# A nanobody against glycerol dehydratase, mutation by mutation

The starting design was a nanobody set against helical, strand and loop residues of glycerol dehydratase from Thermoanaerobacteraceae, or possibly one domain of it.

Target: MSKDEIKKPVVLIYCDTIEGTNIYLKKICEGLEEEGVPFQIQQVEKVEDSVEVLAQNASRNSNLGIGIGVLKNGDCALLQRRLPPNLPIQTLRGEKYDPNLYRNIGINAARLAKNLPLVFA

Starting nanobody: QVQLQESGGGLVQAGDSLRLSCTTSGSTFGILAMGWFRQAPGEEREFGASISWTGSTNYADSVKGRFTISRDNAKNTVYLQMNSLKAEDTAVYYCAASETGYLRDPEYVDYWGQGTQVTVSS

All structures and binding effects here were computed, and none was measured. Numbering is sequential along each chain, with no antibody scheme applied.

In CDR2, Trp53 lay against the target's Leu25, Lys26, Cys29 and Ile41. Thr54 packed on target Lys26 and Glu30 and, like Ser52 and Ser56, hydrogen-bonded to target Glu33. In CDR3, Thr100 made a backbone hydrogen bond with target Phe39, Tyr102 and Tyr108 met target Pro38, and Asp110 formed a salt bridge with target Lys8.

Each candidate was made from the best design so far, the baseline, and compared with it.

## A33S

A33S was predicted to bind more tightly than the start and became the baseline. Neither side chain at this CDR1 position held a steady target contact. Thr54 gained packing on target Glu33, while Ser56 lost its bond to that glutamate and Tyr108 its packing on target Pro9. These shifts did not clearly explain the gain.

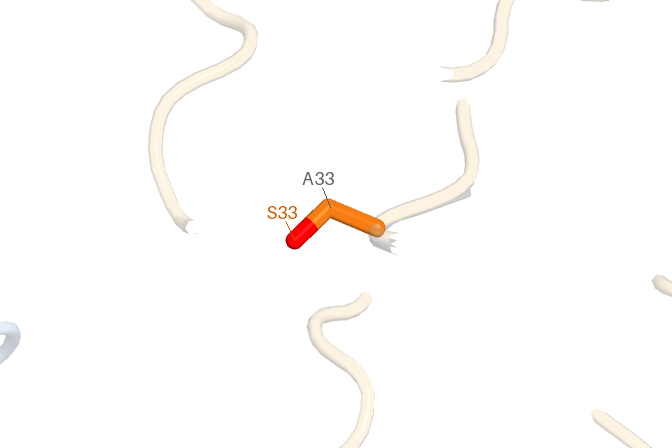
A33S, with the old side chain gray and the new one orange; target residues, blue in close-ups, are too distant to appear. Throughout, dashed lines are the polar contacts of just the one model drawn; the description keeps to bonds found in a majority of the models.

## T54S

T54S was predicted to reduce affinity. Serine kept this CDR2 position's hydrogen bond to target Glu33 but lost the packing on target Lys26, Glu30 and Glu33. Threonine's methyl group probably supplied a fit that the hydroxyl alone could not.

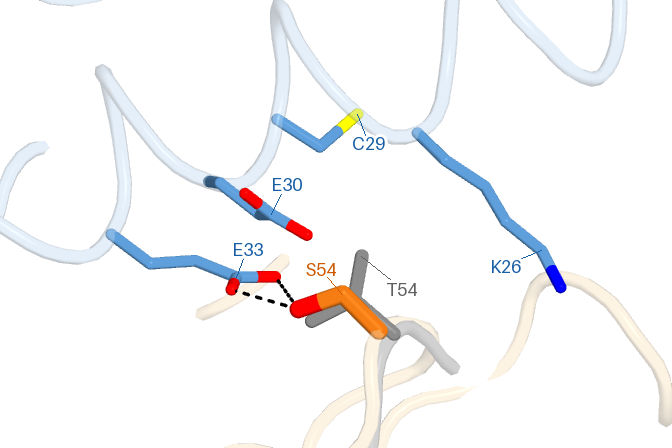
T54S beside target Lys26, Cys29, Glu30 and Glu33.

## E107R

With E107R in place, the binder appeared in the model to match the baseline, which was retained. Both side chains at this CDR3 position only grazed target Lys8, presumably too lightly for a charge reversal to matter.

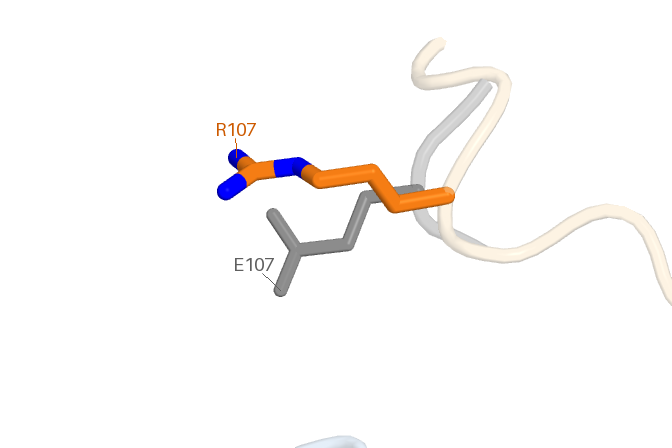
E107R, with no target residue near enough to draw.

## Y108R

Y108R was expected to bind far more loosely than the baseline. The CDR3 tyrosine had rested on target Lys8 and Pro38 and hydrogen-bonded to the backbone of target Pro9. Arginine kept only the Pro38 contact. A flexible cation was probably a poor substitute for a flat ring beside lysine and prolines.

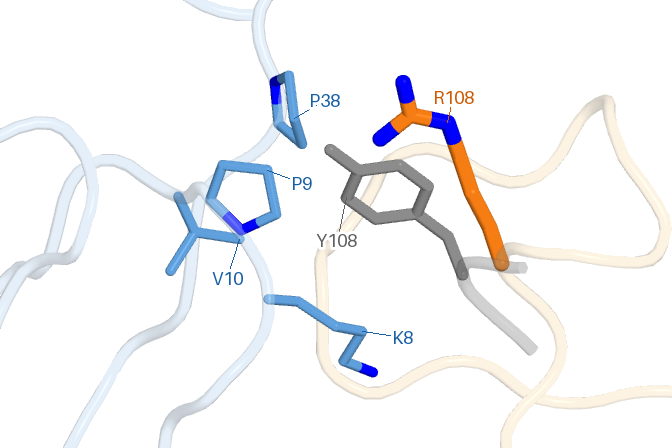
Y108R beside target Lys8, Pro9, Val10 and Pro38.

## W53D

W53D was predicted to reduce affinity sharply. The CDR2 tryptophan had covered target Leu25, Lys26, Cys29 and Ile41, and with aspartate the binder could not be placed reliably. A small, charged side chain presumably could not replace the indole on this largely nonpolar patch.

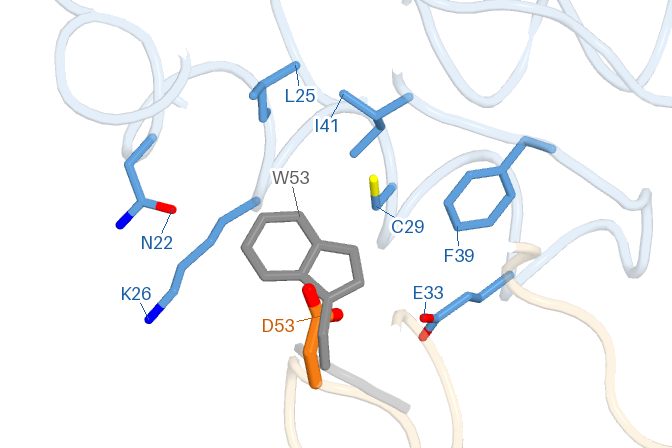
W53D with target residues including Leu25, Lys26, Cys29 and Ile41.

## G101R

With G101R, the modelled binder fell far short of the baseline. The CDR3 glycine had only brushed target Glu33 and Phe39, whereas arginine formed a salt bridge with the first and packing and a backbone bond with the second. However, Ser52 lost its bond to target Glu33, and Trp53 came off target Lys26 and Cys29. The added bulk seemed to unseat CDR2.

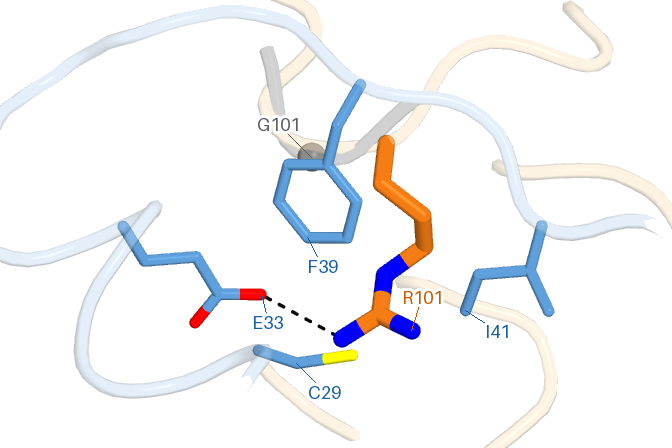
G101R beside target Cys29, Glu33, Phe39 and Ile41.

## T100V

T100V was computed to bind more tightly and joined A33S in the baseline. In the preceding baseline, this CDR3 threonine had packed on target Phe39; valine sat on target Val10 and Pro38 instead. Swapping a hydroxyl for a methyl probably suited those nonpolar neighbors. Tyr102 also reached target Gly36 and Val37, and Ser56 regained its bond to target Glu33.

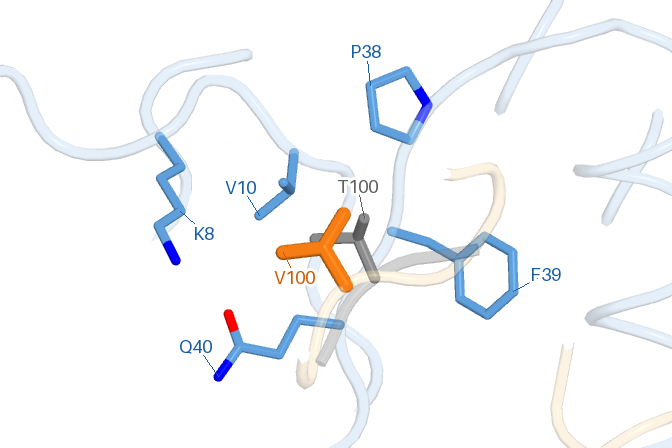
T100V beside target Lys8, Val10, Pro38, Phe39 and Gln40.

## E99Y

E99Y was predicted to lower affinity. The CDR3 glutamate had hydrogen-bonded to target Gln40, while tyrosine merely leaned against it. The glutamine's amide seemed better served by a polar partner than by a ring.

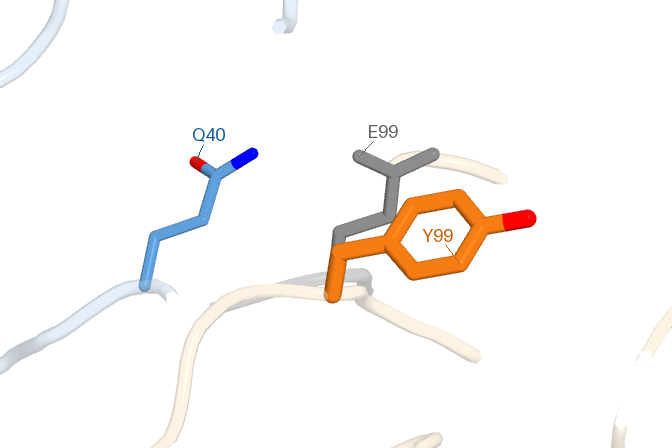
E99Y beside target Gln40.

## S56P

With S56P, modelled binding matched the baseline, which stayed unchanged. Proline kept this CDR2 position's packing on target Glu33 but could not hydrogen-bond to it, and Thr54 lost its bond too. New contacts may have compensated: Tyr102 packed on that glutamate and bonded to it through the backbone, and Trp53 reached target Ile18.

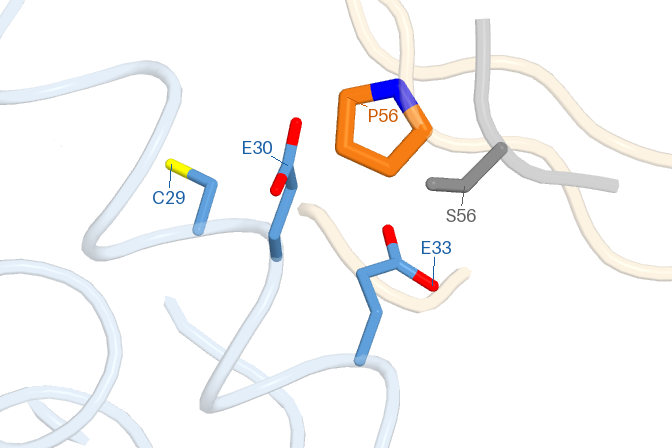
S56P beside target Cys29, Glu30 and Glu33.

## F29S

F29S was expected to bind more tightly and was carried forward with A33S and T100V. Neither residue at this CDR1 position touched the target steadily, but the binder's Leu32 now packed on target Phe39, Gln40 and Ile41. Removing the ring may have let the loop settle against that strand.

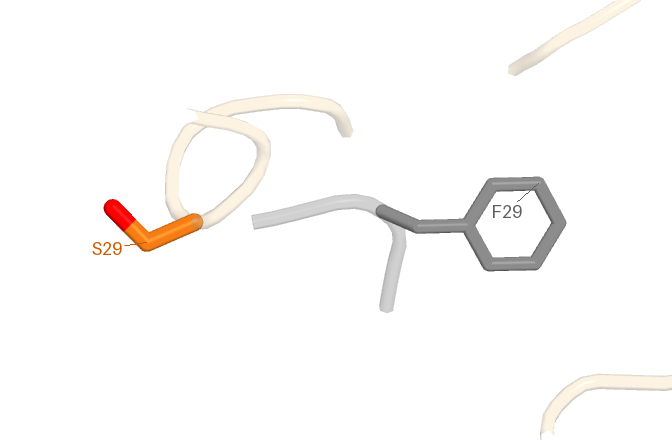
F29S, with the old binder laid onto the new pose and no target residue near enough to draw.

## S56R

S56R was predicted to preserve affinity and was not adopted. Arginine exchanged serine's hydrogen bond to target Glu33 for packing on target Glu33 and Glu34, without forming a salt bridge. As with proline, the serine's bond appeared replaceable.

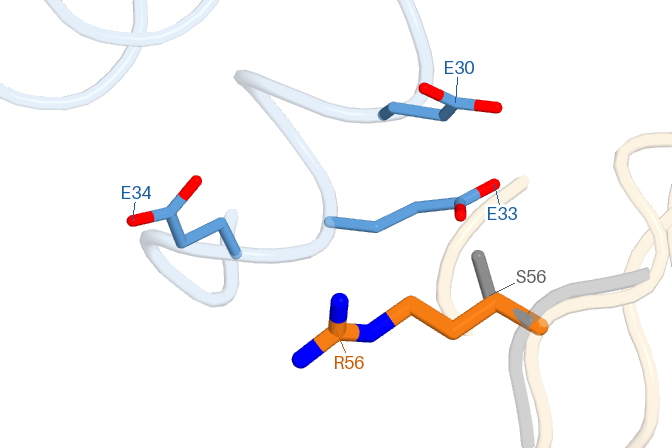
S56R beside target Glu30, Glu33 and Glu34.

## T54R

With T54R, the modelled binder greatly underperformed the baseline. Arginine lost threonine's contacts with target Glu30 and Glu33 and lay against target Lys26, where like charges probably repelled. Ser52, Trp53 and the binder's Leu32 also lost contacts, suggesting a wider disturbance.

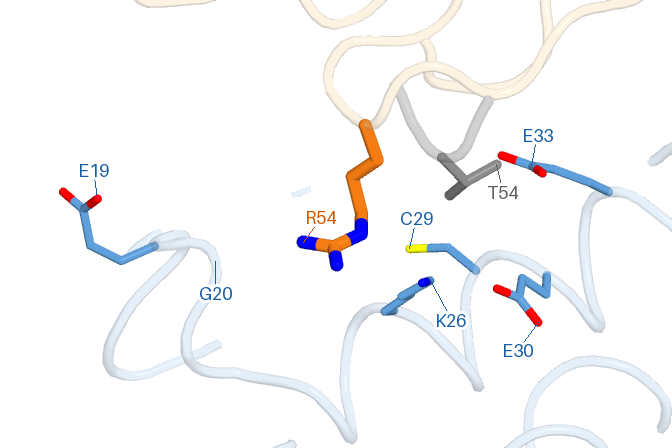
T54R with target residues including Lys26, Cys29, Glu30 and Glu33.

## G101W

G101W was computed to bind far more loosely than the baseline. Tryptophan kept the backbone bond that glycine now made with target Phe39 and added packing on target Glu33, Gly36, Val37 and Phe39. Yet Trp53 left target Ile41, Thr54 left target Lys26, and Val100 left target Pro38. Like arginine, it seemed to make room at its neighbors' expense.

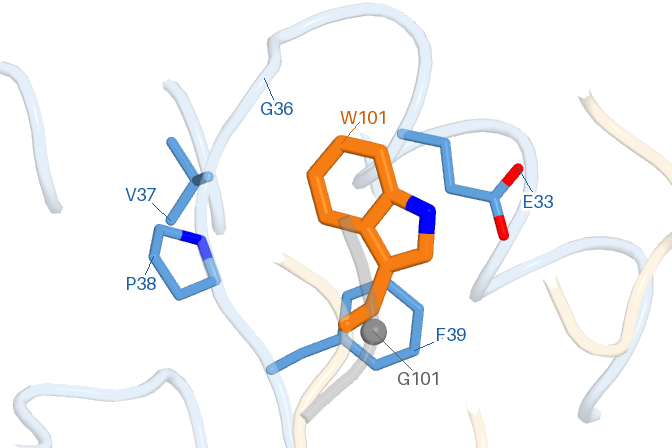
G101W beside target Glu33, Gly36, Val37, Pro38 and Phe39.

## T54Y

T54Y was predicted to reduce affinity. Tyrosine kept the bond to target Glu33 and added bonds to the backbone of target Cys29 and Glu30, but Ser52 lost its Glu33 bond and Trp53 its packing on target Cys29. Taken with serine and arginine, this suggested a site sized for threonine.

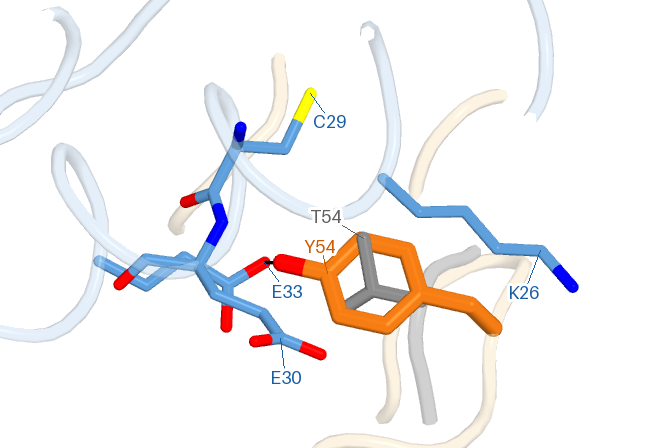
T54Y beside target Lys26, Cys29, Glu30 and Glu33.

## Y102I

With Y102I, the binder appeared in the model to underperform the baseline. Isoleucine touched the same target residues as the CDR3 tyrosine, Glu33, Gly36, Val37 and Pro38, so the contacts left the loss unexplained. A flat ring may simply have covered them better.

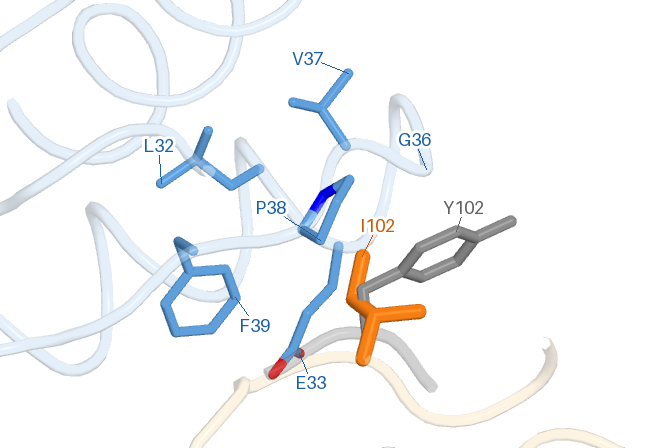
Y102I with target residues including Glu33, Gly36, Val37 and Pro38.

## The final design and what the target wants

The best design carried F29S+A33S+T100V. It was predicted to bind far better than the start, with a confidently modelled interface.

Final nanobody: QVQLQESGGGLVQAGDSLRLSCTTSGSTSGILSMGWFRQAPGEEREFGASISWTGSTNYADSVKGRFTISRDNAKNTVYLQMNSLKAEDTAVYYCAASEVGYLRDPEYVDYWGQGTQVTVSS

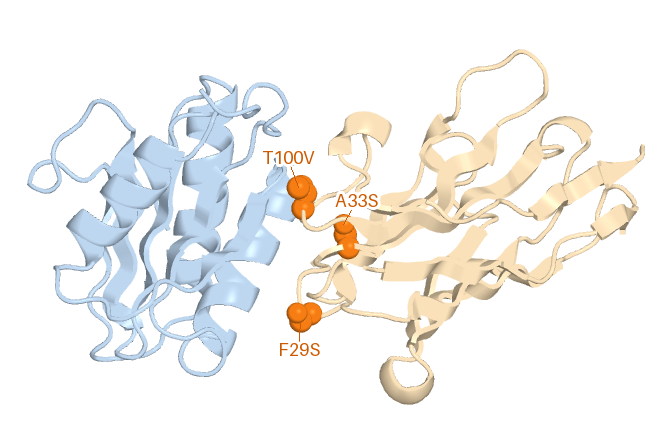
The final complex, with the target pale blue, the binder pale orange and the mutated side chains as orange spheres.

In CDR2, the predictions favored a large aromatic at binder position 53 over target Leu25, Lys26, Cys29 and Ile41, and threonine at 54 for both packing and bonding to target Glu33. Ser52 also bonded to that glutamate, though it was never mutated.

In CDR3, they favored glutamate over tyrosine at 99, nonpolar valine at 100, glycine at 101 and tyrosines at 102 and 108 along the target's loops. Asp110, also untested, paired with target Lys8. In CDR1, serines at 29 and 33 seemed to help indirectly. Positions 56 and 107 tolerated the changes tried.

The predictions argued against aspartate at 53, positive charge at 54 or 108 near the target's lysines, and bulk at 54 or 101, where new contacts came at the cost of those already holding CDR2 in place.